The target was a C1q domain-containing protein from Bacillus inaquosorum, possibly a single domain of it: MAANAASGVLFQNEQFDLANEYNPDTSTFSPRTAGVYSLNAAVEFQANANVDFNLEVVFLVNQDVVGGNNETQAGNLPAVVAITEILQLNAKDTVTVAMRSTAAGTIQETTRTRFAAARVPSLTS

The starting design was a 73-residue minibinder: SDEEEEYYRAIKKFMEIFTENFFDASKEEIKEMFEAEIEKVKSEKAKKVLREYLDEIMNEDDEGGMKGFMMYN

The two are predicted to dock like this:
Amino acid sequence: MAANAASGVLFQNEQFDLANEYNPDTSTFSPRTAGVYSLNAAVEFQANANVDFNLEVVFLVNQDVVGGNNETQAGNLPAVVAITEILQLNAKDTVTVAMRSTAAGTIQETTRTRFAAARVPSLTS
Amino acid sequence: SDEEEEYYRAIKKFMEIFTENFFDASKEEIKEMFEAEIEKVKSEKAKKVLREYLDEIMNEDDEGGMKGFMMYN
């Protein structure tokens, strides 16, 4: 990952996807059904050099930034930035995860780099 | 409303518990954590919806199949 460049994050190892709503080639969640969705992602990142850095992670919903979080980390330590949202989505909306770091580095392909989504029930009147 | 805030806070907790514990905890341990979060909810209406949701997501007969969830890493 290049310093100060926005980049899409890949999550390509399936744990489960019973509704088949995720394309691992593009790392894109696209619901088949309109509804309220709980979205969670985390990115583990390590800078190449021993320099302090800031890691920002956001959701992109139909290519617009929705939500986000950031953390400043010491260069000799990885950062793990997690984001969570509850959003109403329409069928065929797209959800991806993007990151930006102030230092060049690598996304760590650990269990702390993850993307999860679920449709949740409405609280009915 | 306070009821909706309480409900969606619990829903967020379900997802956090799931993603934080999927690789290291059993399905039964995760279920117990969900039940503990439901007990913190004061609204009986919200509790009922959460209990029904918990029953649905845990009654899959597939180890990796929590109904309506996807997860990749």

The site lay mostly on the target's strands. The binder's first helix crossed target Ile86, Ser38, Asn40 and Arg114, and its third helix met Val120, Pro121 and Leu123. A short strand and tail, binder residues 69 to 73, made backbone hydrogen bonds with the target near Phe16 and Ala117. All structures and binding effects here were predicted by computation, and none is an experimental finding.

## Design 1

The binder received serine in place of Ile11, phenylalanine in place of Gly64, isoleucine in place of Gly68 and valine in place of Phe69. Ile11 had rested on target Ile86 and Val120, and Phe69 on Phe16 and Ala118, while the glycines contributed little contact. Put simply, the set made predicted binding much weaker. No reliable pose emerged, so the loss could not be traced to one mutation.

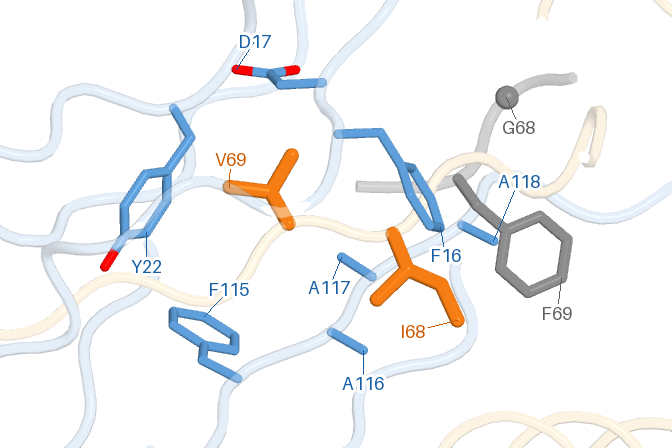
Valine in place of Phe69 and isoleucine in place of Gly68, overlaid on the earlier pose near target Phe16 and Ala118, with old side chains gray, new ones orange and target residues blue. The close-ups each come from a single predicted structure, whose polar contacts are dashed; the text counts only contacts that most of the models share.

## Design 2

Leucine went in place of Tyr8, which had lain against target Ile86. For this mutation, predicted binding was far lower, and the binder's placement became uncertain. Leucine is also hydrophobic, so the ring's breadth or reach may have mattered.

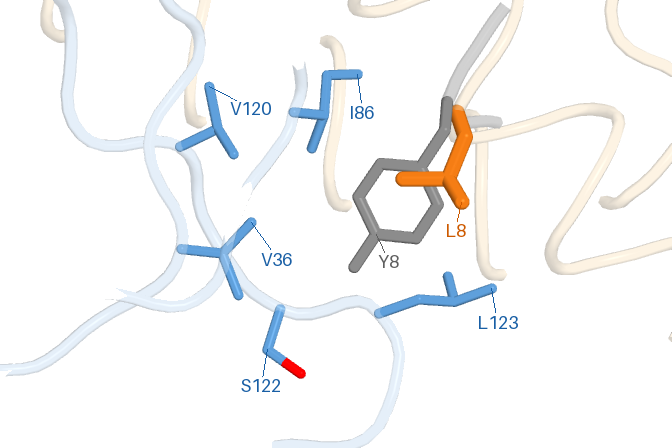
Leucine in place of Tyr8, near target Ile86 and Val120.

## Design 3

The binder was changed by tyrosine in place of Gly64, a loop residue without a lasting target contact. No net effect on predicted binding followed. The ring only grazed target Leu18, probably burying too little to matter, and binder Ile11 lost touch with Ile86.

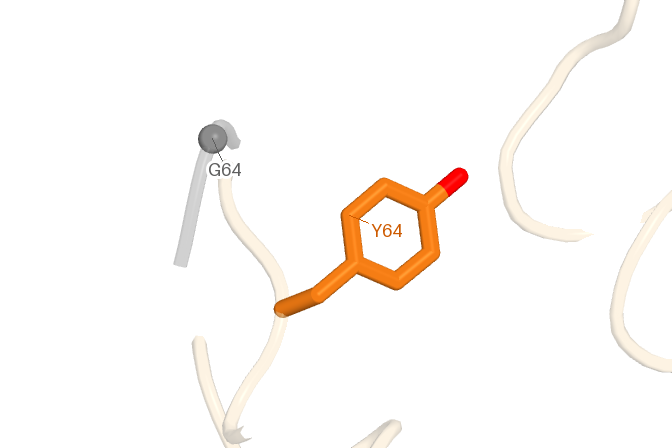
Tyrosine in place of Gly64, with the old binder overlaid on the new pose and no target residue near enough to draw.

## Design 4

This design carried glutamine in place of Met15, tyrosine in place of Phe18, lysine in place of Glu32 and tyrosine in place of Gly64. Met15 had covered target Ser38, Asn40, Ala116 and Ala117, and Phe18 had met Phe16; the others had no regular partner. The combination seemed to hurt predicted binding severely, leaving no dependable pose. Burying polar groups at 15 and 18 was a plausible but untested cause.

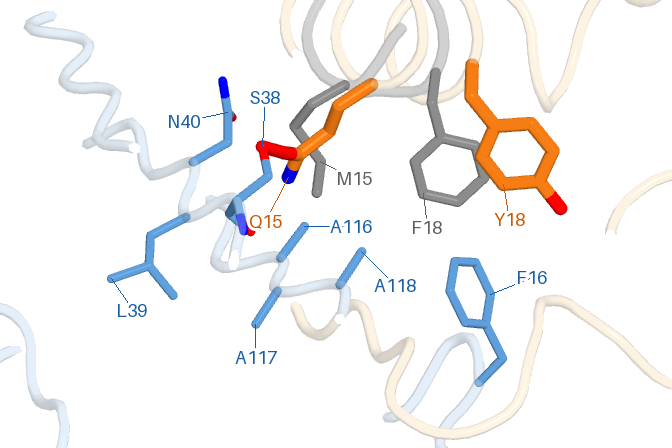
Glutamine in place of Met15 and tyrosine in place of Phe18, near target Phe16, Ser38 and Ala116.

## Design 5

Alanine went in place of Ile11, which had bridged target Ile86 and Val120. The binder was predicted to stick less tightly. Alanine kept only Val120, and although binder Tyr7 and Tyr8 also reached that residue, a methyl group probably left the space underfilled.

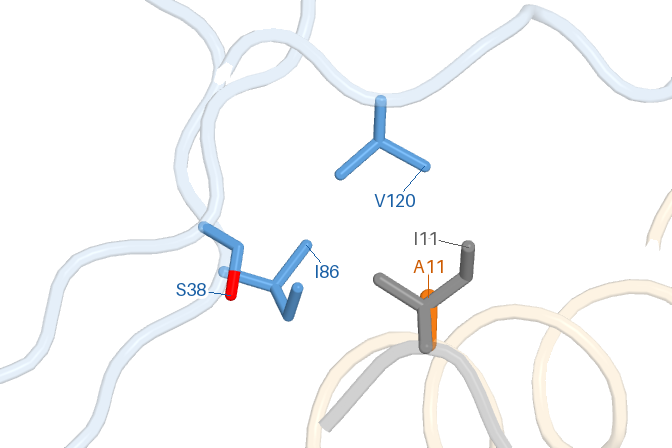
Alanine in place of Ile11, near target Ile86 and Val120.

## Design 6

Alanine stood in place of Thr19, which had leaned on target Arg114. Modelled binding was much lower. Alanine hardly reached the arginine, while binder Met15 lost target Asn40 and Ala117, and binder Phe22 lost Gln15. Threonine's branched side chain may have helped seat this end of the helix.

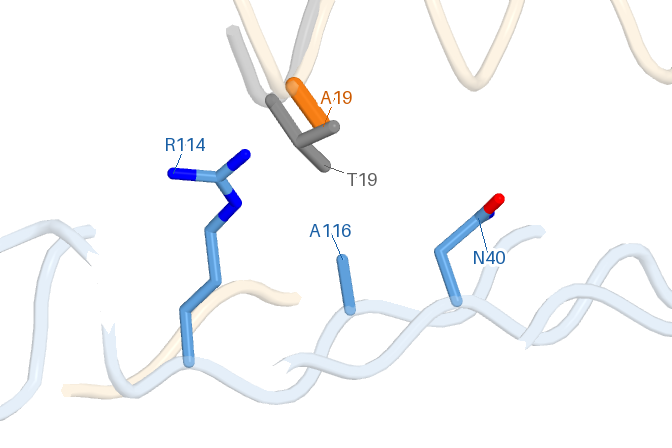
Alanine in place of Thr19, near target Asn40 and Arg114.

## Design 7

The mutations were glutamine in place of Glu4, tyrosine in place of Glu20, glutamine in place of Phe22 and leucine in place of Phe69. Glu4 had touched target Leu123, Glu20 had brushed Arg114, and both phenylalanines had met Phe16. A large predicted impairment followed, with no settled pose. Removing both rings from target Phe16 may have contributed.

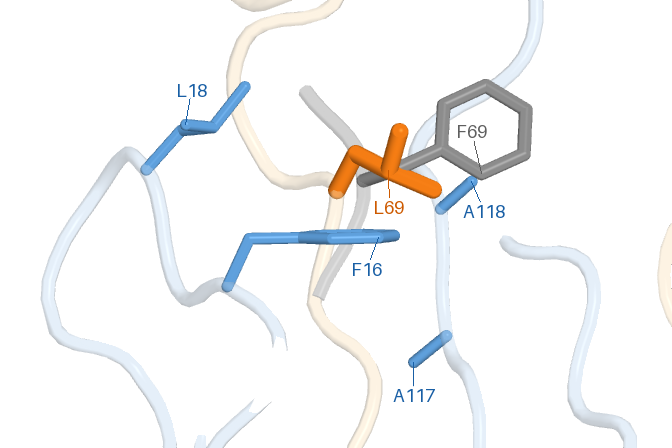
Leucine in place of Phe69, near target Phe16 and Ala118.

## Design 8

Leucine went in place of Val49, which had sat against target Pro121. This seemed to hurt computed binding badly, and no trustworthy pose remained. The extra carbon may have crowded a close fit.

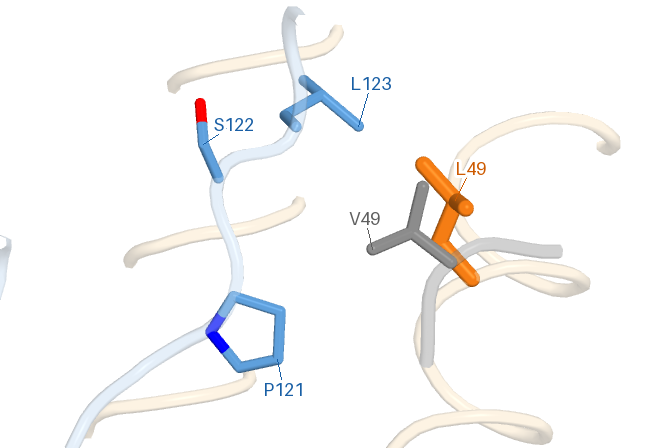
Leucine in place of Val49, near target Pro121 and Leu123.

## Design 9

Phenylalanine went in place of Met70, which had nestled among target Asp17, Tyr22, Phe29 and residues 115 to 117. The binder was expected to hold less tightly. The ring kept those neighbours and the backbone bond to target Ala117, although binder Met15 lost Ala117. The contacts did not clearly explain the decline.

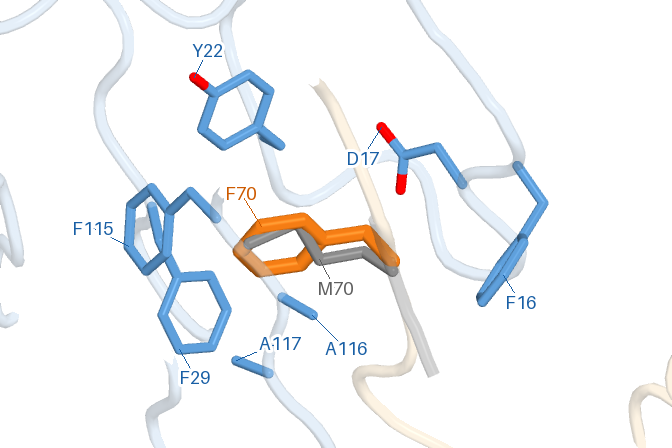
Phenylalanine in place of Met70, near target Tyr22, Phe29 and Phe115.

## Design 10

Leucine stood in place of Glu3, which had touched target Leu123. Predicted binding stayed about level. Leucine kept that contact while binder Lys45 lost it, suggesting little to gain from hydrophobicity at this edge.

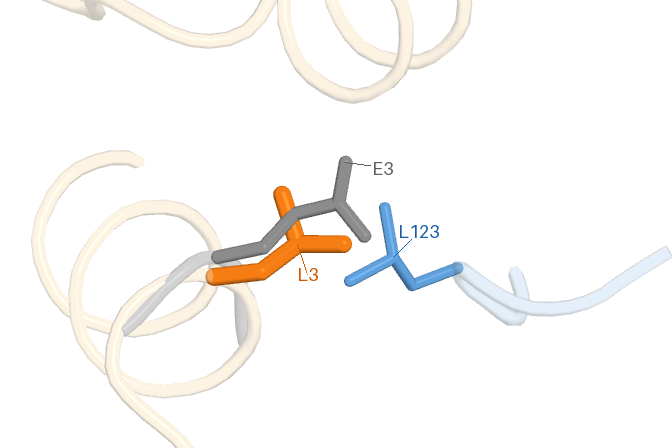
Leucine in place of Glu3, beside target Leu123.

## Design 11

The binder took glutamate in place of Lys12, arginine in place of Glu16, arginine in place of Tyr53 and isoleucine in place of Met71. On the target, Lys12 had met Ile86, Glu16 had skimmed Asn40, Tyr53 had covered Val120 and Pro121, and Met71 had backbone bonds to Gln15 and Phe16. Predicted binding fell steeply, without a credible pose. A charge facing the nonpolar Val120 and Pro121 was one possible cause.

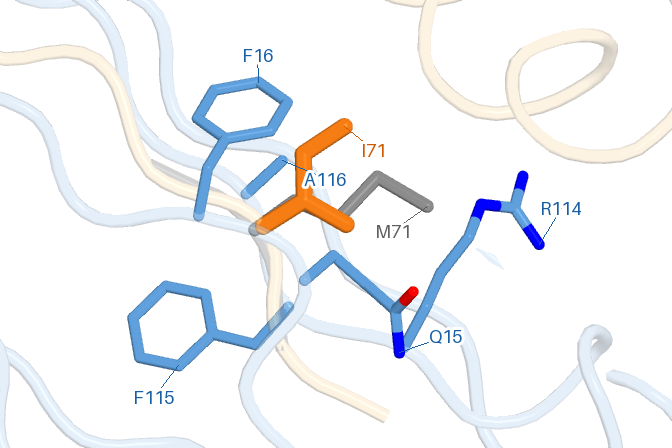
Isoleucine in place of Met71, near target Gln15, Phe16 and Ala116.

## Design 12

Asparagine went in place of Gly68, which had lightly touched target residues 117 to 119. It seemed not to matter for predicted binding. Asparagine hydrogen-bonded to target Arg119, but such bonds may only repay the cost of displacing water.

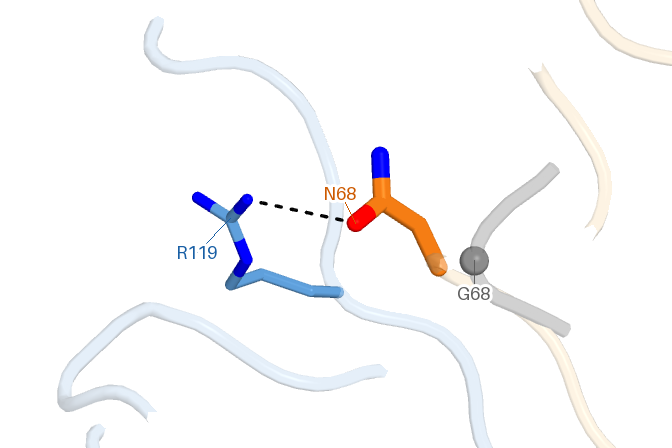
Asparagine in place of Gly68, beside target Arg119.

## Design 13

This design had asparagine in place of Asp62, tyrosine in place of Phe69, glutamine in place of Met71 and serine in place of Asn73. Asp62 had no stable partner, Phe69 and Met71 had engaged target Phe16, and Asn73 had bonded to Gln12, Asn13 and Gln15. The modelled binder stuck far less tightly and found no convincing pose. Altering three contacts along the strand and tail may have unseated it.

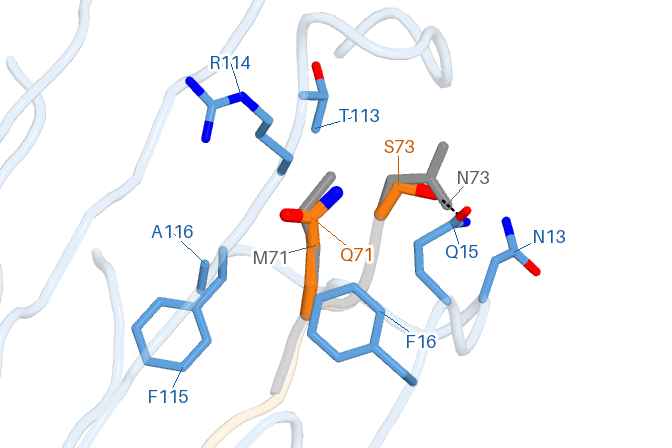
Glutamine in place of Met71 and serine in place of Asn73, near target Asn13, Gln15 and Phe16.

## Design 14

Methionine went in place of Phe69, which had lain on target Phe16 and Ala118. Computed binding held steady. Methionine kept both contacts, suggesting that a flexible nonpolar chain could stand in for the ring.

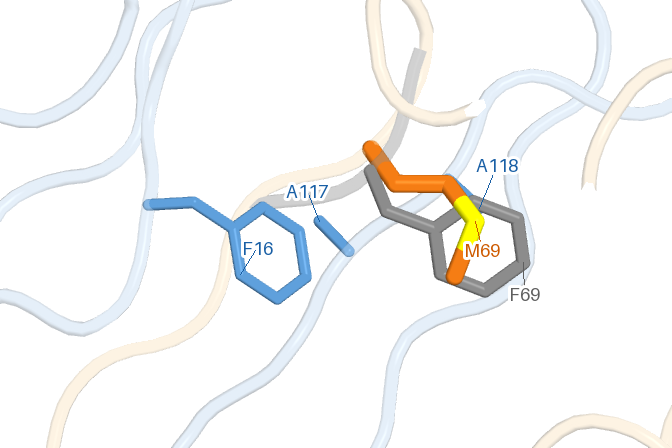
Methionine in place of Phe69, near target Phe16 and Ala118.

## Design 15

The binder received aspartate in place of Glu4, aspartate in place of Glu16, alanine in place of Glu20 and asparagine in place of Lys45. Glu4 and Lys45 had reached target Leu123, while Glu16 and Glu20 had grazed Asn40 and Arg114 respectively. A severe predicted impairment followed, with the pose unresolved. All the replacements were shorter, and aspartate and asparagine suit helices poorly, so both reach and folding may have suffered.

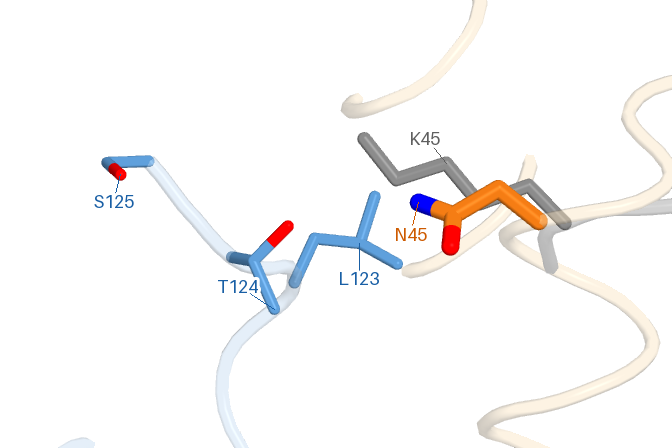
Asparagine in place of Lys45, near target Leu123 and Thr124.

## Design 16

Arginine went in place of Lys45, which had rested on target Leu123. This seemed to help predicted binding, and the variant became the first to replace the starting sequence as the working design. Arginine hydrogen-bonded to the backbone of target Leu123, and binder Lys67 and Gly68 gained backbone bonds to target Ala19 and Arg119. Its longer reach and guanidinium donors probably suited the target's terminal loop.

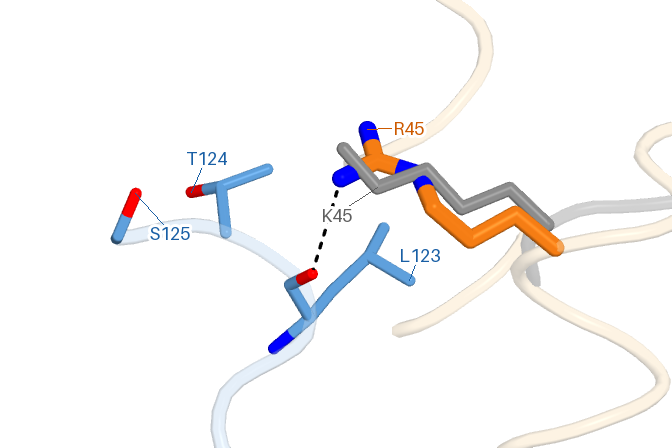
Arginine in place of Lys45, near target Leu123 and Thr124.

## Design 17

The working design received valine in place of Thr19, histidine in place of Phe23, tryptophan in place of Met70 and glutamate in place of Met71. On the target, Thr19 had bonded to Asn40 and Arg114, Phe23 had touched Gln15 and Thr111, Met70 had nestled by Tyr22 and Phe29, and Met71 had paired with Gln15 and Phe16. Together they made the binder stick much more tightly in the model, and all were carried forward.

The pose shifted, with the strand's end sliding by two residues. Binder Trp70 took over Tyr72's position by target Phe11, Glu14 and Tyr22, hydrogen-bonding to Glu14 and the Phe115 backbone. Binder Glu71 inherited Asn73's bonds to target Gln12, Asn13 and Gln15, while binder Met66 covered Phe16 and Ala118. Val19 kept target Arg114, and His23 kept Thr111. The new register, with a broad indole among aromatic neighbours, plausibly explained the gain, but no mutation could be credited alone.

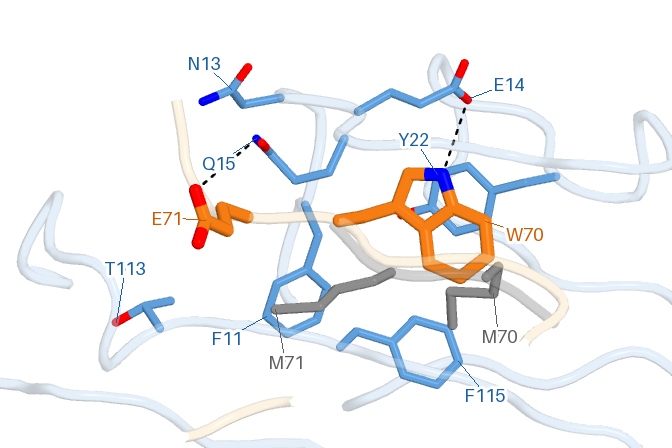
Tryptophan in place of Met70 and glutamate in place of Met71, with the old binder overlaid on the new pose, near target Phe11, Glu14, Gln15 and Tyr22.

## Design 18

The mutations were histidine in place of Phe22, arginine in place of Ala46, phenylalanine in place of Val49 and leucine in place of Tyr53. On the target, Phe22 had met Gln15 and Phe16, Ala46 had brushed Leu123, and Val49 and Tyr53 had shared Pro121. Predicted binding was far below the working design's, with no reliable pose. Crowding at 49 would fit the earlier leucine result, though it was not isolated here.

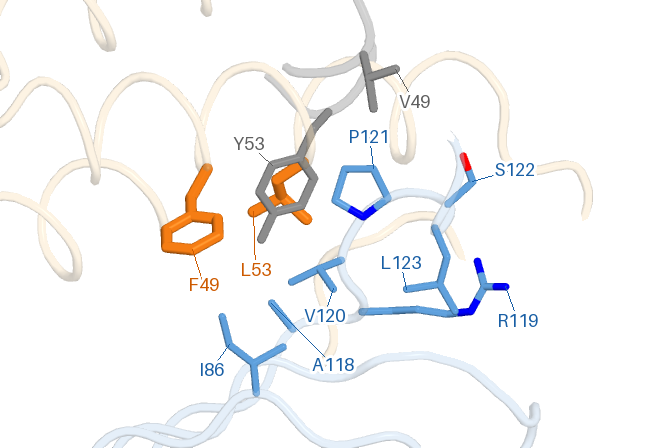
Leucine in place of Tyr53 and phenylalanine in place of Val49, near target Val120 and Pro121.

## Design 19

Methionine went in place of Ile11, which still bridged target Ile86 and Val120. An impairment of predicted binding followed. Methionine kept Val120 but traded Ile86 for Pro121, and binder Trp70 lost target Phe29. Since alanine had also lost Ile86, isoleucine's branched shape probably mattered more than length.

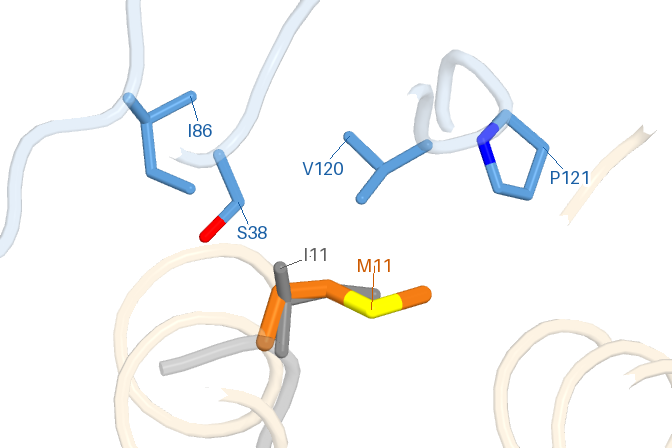
Methionine in place of Ile11, near target Ile86, Val120 and Pro121.

## The resulting binder

Design 17 was the best overall, with a confidently modelled interface and far stronger predicted binding than the start. It combined Val19, His23, Arg45, Trp70 and Glu71: SDEEEEYYRAIKKFMEIFVENFHDASKEEIKEMFEAEIEKVKSERAKKVLREYLDEIMNEDDEGGMKGFWEYN

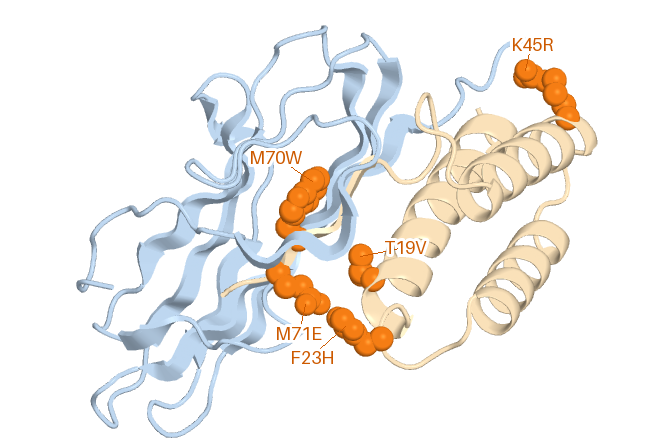
The final complex, with the target pale blue, the binder pale orange and side chains that differ from the start as orange spheres.

The predictions favored a binder strand paired with the target's backbone, carrying tryptophan at 70 by target Phe11 and Tyr22 and glutamate at 71 by Gln15, a pair tested only alongside Val19 and His23. Nonpolar binder residues 18, 22, 66 and 69 covered target Phe16, and Met15 covered Ala116 and Ala117.

On the binder's helices, the predictions favored Tyr8 and Ile11 against target Ile86, a branched residue at 19 against Arg114, a compact Val49 beside Tyr53 against Pro121, and arginine at 45 by Leu123. They argued against shrinking 11 or 19, methionine at 11, leucine at 8, enlarging 49, or phenylalanine at 70 in the original register. The single mutations at peripheral positions 3, 64 and 68 offered no predicted gain.